# Shaping a nanobody against a staphylococcal YueH-like protein

The nanobody covered a mostly helical surface on its target, a YueH-like family protein from Staphylococcus. Acidic side chains clustered at one end of this site. Beside them lay a nonpolar patch of isoleucine, methionine and phenylalanine, followed by a short loop and another glutamate.

Target sequence: MQIRHLPDDTRVYLHKDDQIHHYFVGIPDYNWSLELTTHVDTCEMKEEIIMHLFTIFDEQKCTQIATRVIEWIDEY

Starting binder sequence: QVQLQESGGGLVQPGGSLRLSCAASGFTFSDYFMSWVRQAPGEGREWVSTISPSRRLSYYADSVKGRFTIARDNVKNTLYLLMDSLKSDDTAVYYCARGVVRNGDADYWGQGTQVTVSS

Predicted structure:
Amino acid sequence: MQIRHLPDDTRVYLHKDDQIHHYFVGIPDYNWSLELTTHVDTCEMKEEIIMHLFTIFDEQKCTQIATRVIEWIDEY
Amino acid sequence: QVQLQESGGGLVQPGGSLRLSCAASGFTFSDYFMSWVRQAPGEGREWVSTISPSRRLSYYADSVKGRFTIARDNVKNTLYLLMDSLKSDDTAVYYCARGVVRNGDADYWGQGTQVTVSS
């Protein structure tokens, strides 16, 4: 389990579960989380994050968050 | 300049089908999420469906899931909405919109195409 921070200091929980082939992404301040399969590329992961954040933020903000999360996934 | 032009609307009976098209120009179509939004008379705009730039992800409002299919042709810069099993509740003006639409709002959309499902 990793704890990362967005530029505004919002806490993001990131976990890779190798047994079920998922990433878990959690953002408690937004009451939001998402499980991402590791069987797709990061382009598809990014699109999925954007699509599940749109209920909270506009597309520009969703893209900024998704970009940071993908960068952190690439660091695993 | 960004332009979106919807077509394919019309009058259909309940249970019928229609295919809507949206011709896009003035931007790199393949870089954007694209959406369909509808507005019934006297109501606010309702998000219908969104498709990702890669075409691999498509999302639908619960009210249309299983009946509507969103598709895109990134070579022809065209967005589609295939509507099956139409109901009177589907009567609305349908708009093509650029991006992931929140609360029925988009920065660019077309003039719309009327779909009428007669009882």

Residues are numbered sequentially along each chain, without an antibody numbering scheme. Initially, the binder's CDR2 loop faced the acidic cluster of target D41, E44, E47 and E48. Its CDR1 touched target E47 and I50, while CDR3 reached the region from target F54 to E59.

All structures and outcomes were computed, and none was checked by experiment. Each design was made from, and compared with, the best one so far, called the reference.

## Design 1: P53→Y

With P53→Y, the binder's predicted hold on the target loosened. The CDR2 proline had rested against target E47, whereas the tyrosine could not be placed reliably. A bulky ring may have suited this position poorly.

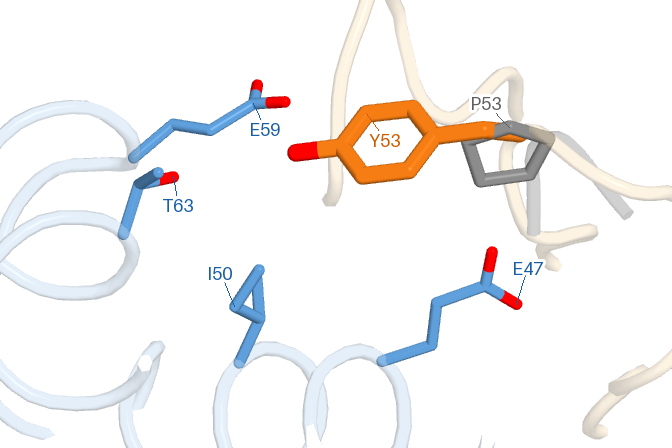
P53→Y with target E47, I50, E59 and T63, showing the old side chain in gray, the new in orange and target residues in blue. The close-ups each come from a single predicted structure, whose polar contacts are dashed; the text goes by what most predictions agree on, which may be fewer bonds.

## Design 2: V100→L

The V100→L variant was predicted to associate more readily than the reference. Like valine, this CDR3 leucine lay against target F54 and E59 and made a backbone hydrogen bond to E59, but it also reached target M51. Elsewhere, binder R102 gained a hydrogen bond to the target F57 backbone, and binder T50 lost contact with M51. The longer side chain probably fitted the nonpolar patch better, and it was carried forward.

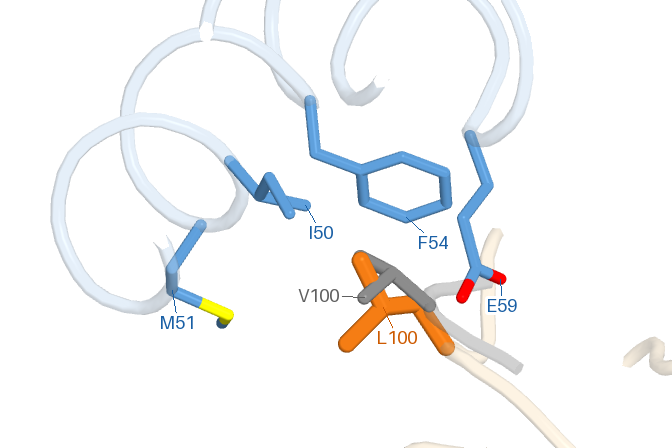
V100→L with target I50, M51, F54 and E59.

## Design 3: L57→H

When L57→H was made, binding was expected to be comparable. The CDR2 leucine had touched target E47 and E48, while histidine touched target E44 and hydrogen-bonded to E47. The polar contact may have offset the lost packing. The reference kept leucine.

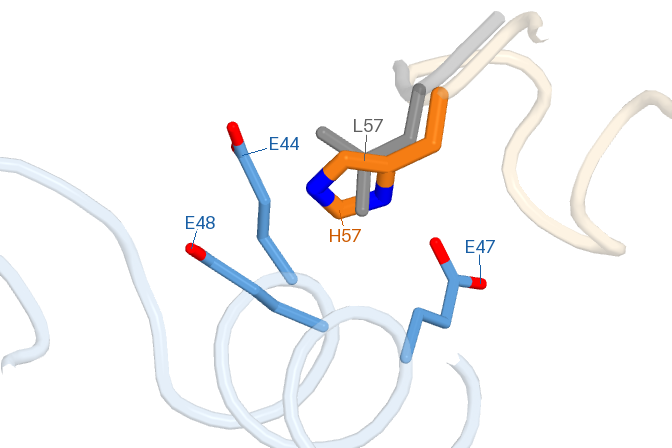
L57→H beside target E44, E47 and E48.

## Design 4: R55→G

With R55→G, the modelled hold tightened. Neither residue at this CDR2 position made a lasting target contact, and binder L100 lost its contact with target M51, so the contacts did not explain the gain. G55 joined L100 in the reference.

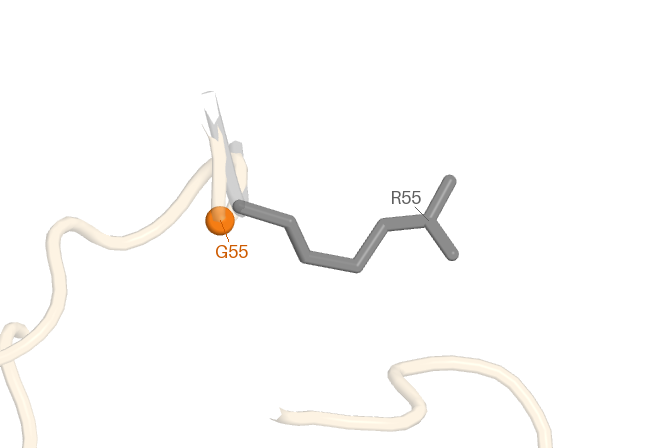
R55→G, with no target residue near enough to be drawn.

## Design 5: P53→Y

The P53→Y variant, now built with G55 and L100, was predicted to associate less readily. Tyrosine kept proline's contact with target E47, added a backbone hydrogen bond to it and reached target I50. Binder L100 regained target M51, but binder R56 no longer packed against target E44. The added contacts may have come at a cost to the fit of CDR2, and proline was retained.

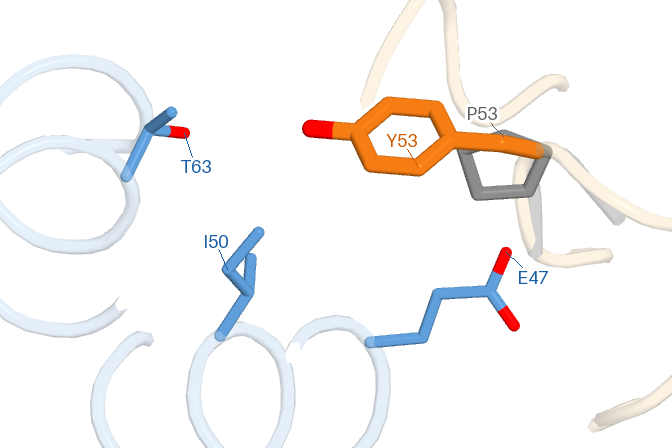
P53→Y with target E47, I50 and T63.

## Design 6: P53→D

When P53→D was made, binding was expected to be far poorer. Proline's packing against target E47 gave way to an aspartate with no dependable modelled position. Repulsion between neighbouring carboxylates was a plausible cause, and the substitution was dropped.

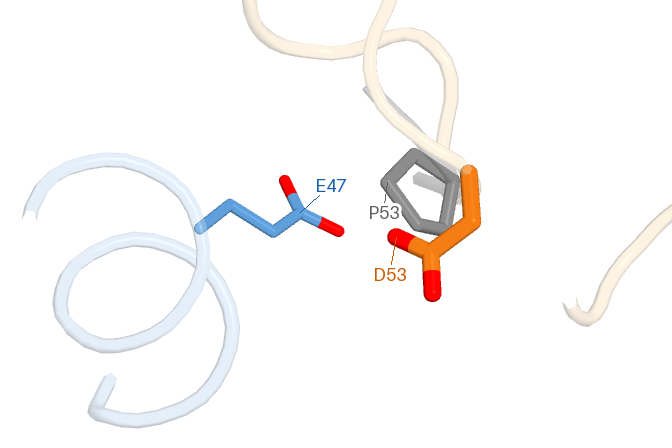
P53→D beside target E47.

## Design 7: F33→H and R56→N

With F33→H and R56→N, the predicted hold loosened greatly. In CDR1, F33 had covered target E47 and I50, while in CDR2, R56 had formed salt bridges with target D41 and E44. Neither replacement could be located with confidence. Losing the nonpolar ring, the positive charge or both could have been responsible, and neither substitution was kept.

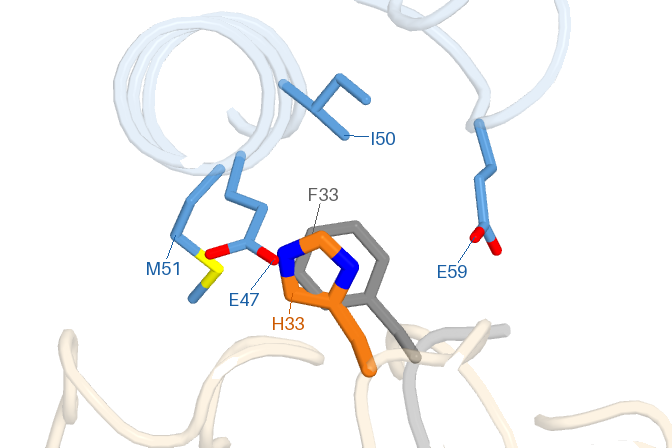
F33→H with target E47, I50, M51 and E59.

## Design 8: S52→I and L57→N

The variant carrying S52→I and L57→N was predicted to associate far less readily. Binder S52 had hydrogen-bonded to target E47, and binder L57 had lain against target E44, E47 and E48. The arrangement of both new residues was uncertain. Isoleucine lacks serine's hydroxyl and asparagine offers less nonpolar surface than leucine, but their effects could not be separated. Both were discarded.

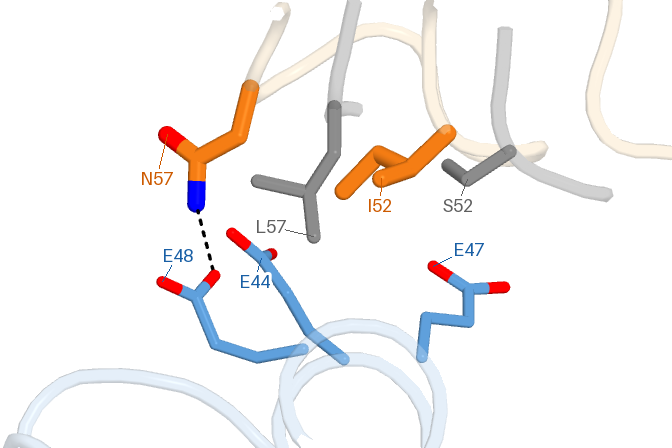
S52→I and L57→N with target E44, E47 and E48.

## Design 9: L100→Y

When L100→Y was made, much poorer binding was expected. Leucine had fitted against target F54 and E59, whereas the model gave no trustworthy placement for tyrosine. A site that accepted leucine may have been unable to accommodate a large, rigid ring as well. Leucine stayed.

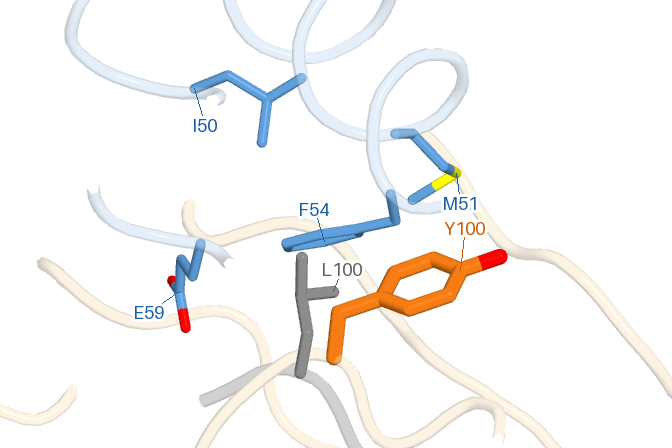
L100→Y with target I50, M51, F54 and E59.

## Design 10: S52→G and P53→E

With S52→G and P53→E, the computed hold loosened sharply. Glycine lost serine's hydrogen bond and only grazed target E47. Glutamate made a backbone hydrogen bond to E47 but brought its own negative charge close by. Either change could have outweighed the new contacts of binder F33 and L100 with target M51. The reference was unchanged.

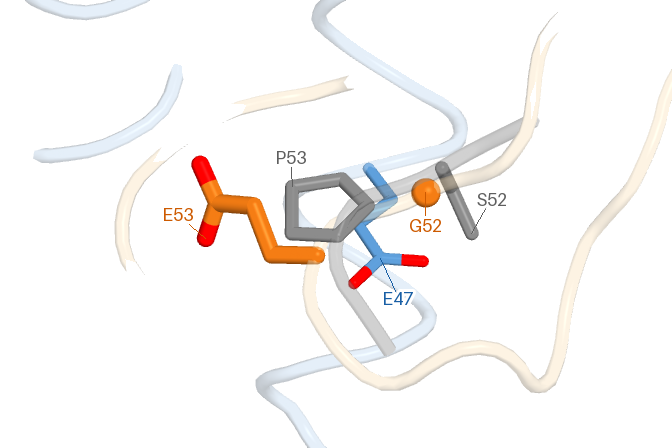
S52→G and P53→E beside target E47.

## Design 11: R102→M

The R102→M variant was predicted to associate less readily. The CDR3 arginine had hydrogen-bonded to the backbone of target F54 and F57. Methionine preserved the packing against F54, but its side chain could not donate those bonds. That loss probably mattered more than the contacts binder F33 and L57 gained with target M51, and arginine was retained.

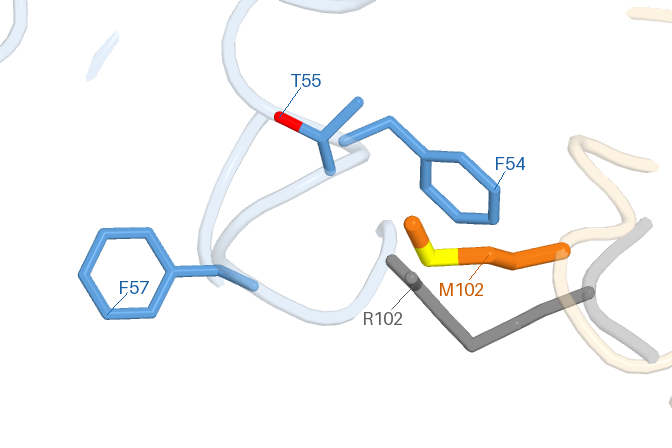
R102→M with target F54, T55 and F57.

## Design 12: R56→K and L100→F

When R56→K and L100→F were made together, binding was expected to be far poorer. Lysine kept the salt bridge to target E44 but lost that to target D41. Phenylalanine packed against target I50 as well as F54 and E59, yet lacked leucine's backbone hydrogen bond to E59. Binder F33 also gained target M51. Either lost polar contact might have explained the decline, and the pair was set aside.

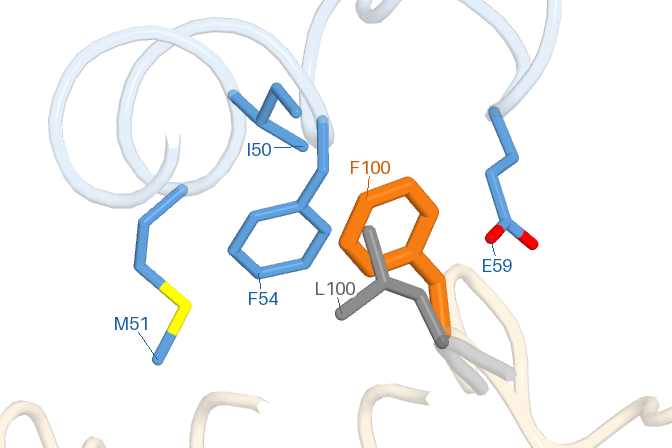
L100→F with target I50, M51, F54 and E59.

## Design 13: R102→Y

With R102→Y, the predicted hold loosened. Tyrosine, like methionine, lay against target F54 without bonding to the target backbone. Two different replacements thus suggested that arginine's hydrogen bonds mattered beyond its bulk. Arginine stayed.

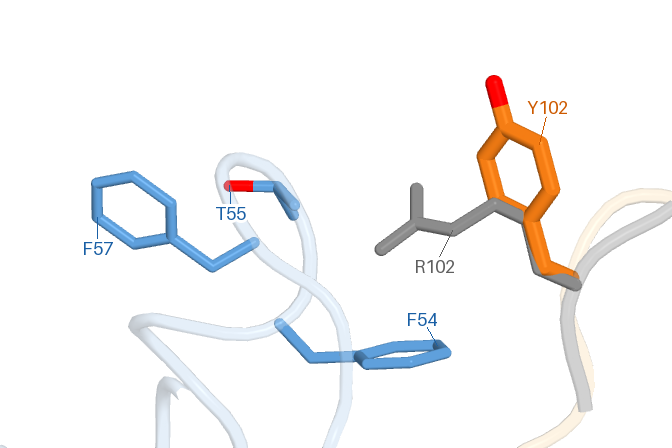
R102→Y with target F54, T55 and F57.

## Design 14: R56→I

The R56→I variant was predicted to associate less readily. Isoleucine still touched target E44, but the salt bridges to target D41 and E44 disappeared. Because this substitution was made alone, it gave the clearest indication that positive charge suited this position. It was not kept.

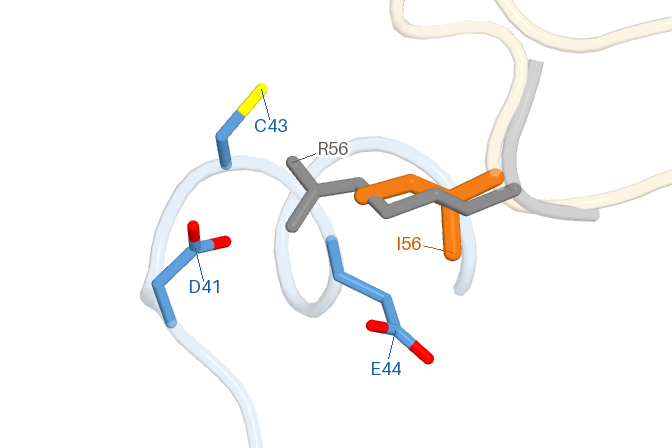
R56→I with target D41, C43 and E44.

## Design 15: S52→T and D107→E

When S52→T and D107→E were made, binding was expected to be poorer. Threonine preserved the hydrogen bond to target E47, but binder L57 lost contact with that glutamate, while binder F33 and L100 gained target M51. Position 107 in CDR3 had no persistent target contact in either form. Threonine's extra methyl group may have crowded CDR2, although an indirect effect of E107 remained possible. Neither was carried forward.

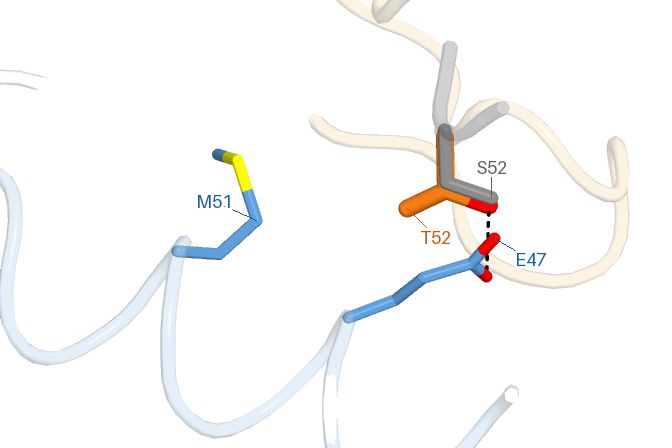
S52→T with target E47 and M51.

## Design 16: Y59→L

With Y59→L, the modelled hold was essentially unchanged. Leucine replaced the CDR2 tyrosine against target M51, which binder F33 and L57 now also touched. The aromatic ring appeared dispensable, but the reference stayed as it was.

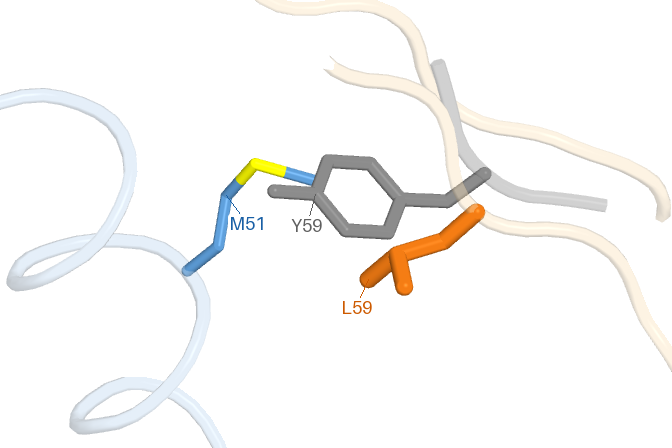
Y59→L beside target M51.

## Design 17: Y59→N and N103→D

The variant carrying Y59→N and N103→D was predicted to associate more readily. Binder N59 maintained contact with target M51, joined by binder F33 and L57, while position 103 in CDR3 made no stable target contact before or after. The same added packing had accompanied Y59→L without benefit, so the contacts left the gain unexplained. Both substitutions were kept, and neither could be credited alone.

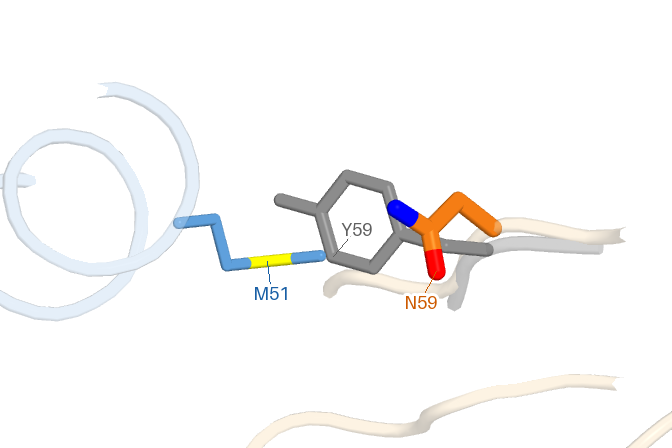
Y59→N beside target M51.

## What the target asked of a binder

Design 17 was the best overall, combining R55→G, Y59→N, V100→L and N103→D. Its predicted binding was far better than that of the starting design, and its interface was modelled with moderate confidence.

Final binder sequence: QVQLQESGGGLVQPGGSLRLSCAASGFTFSDYFMSWVRQAPGEGREWVSTISPSGRLSNYADSVKGRFTIARDNVKNTLYLLMDSLKSDDTAVYYCARGLVRDGDADYWGQGTQVTVSS

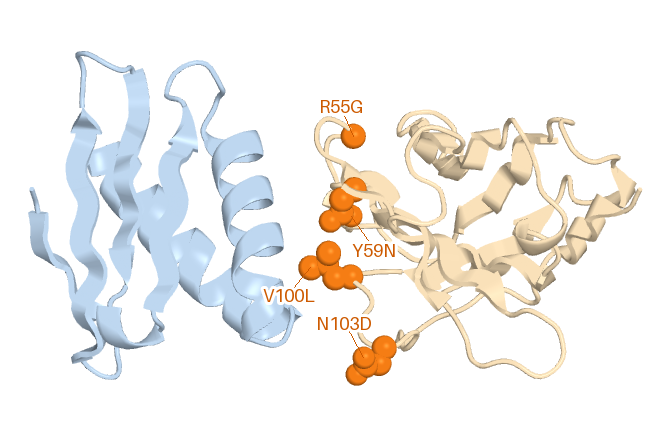
The final complex, with the target in pale blue, the binder in pale orange and side chains that differ from the start as orange spheres.

At the acidic end of the site, the predictions favored a binder with R56 bridging target D41 and E44, and with the small hydroxyl side chains of S52 and S54 bonding to target E47. Compact P53 fared better than every replacement tried. Over the nonpolar patch, the favored binder retained aromatic F33 and carried leucine at 100, with R102 donating hydrogen bonds to the target backbone. Binder S54 was never varied and F33 never varied alone, so their roles rested mainly on modelled contacts.

Binder positions 57 and 59 tolerated some change. The predictions also favored G55, and N59 together with D103, for reasons the contacts did not reveal. They disfavored acidic or bulky residues at binder position 53, aromatic rings at 100, and uncharged replacements for arginine at 56 or 102. Extra packing generally did not rescue designs that had lost a salt bridge or hydrogen bond.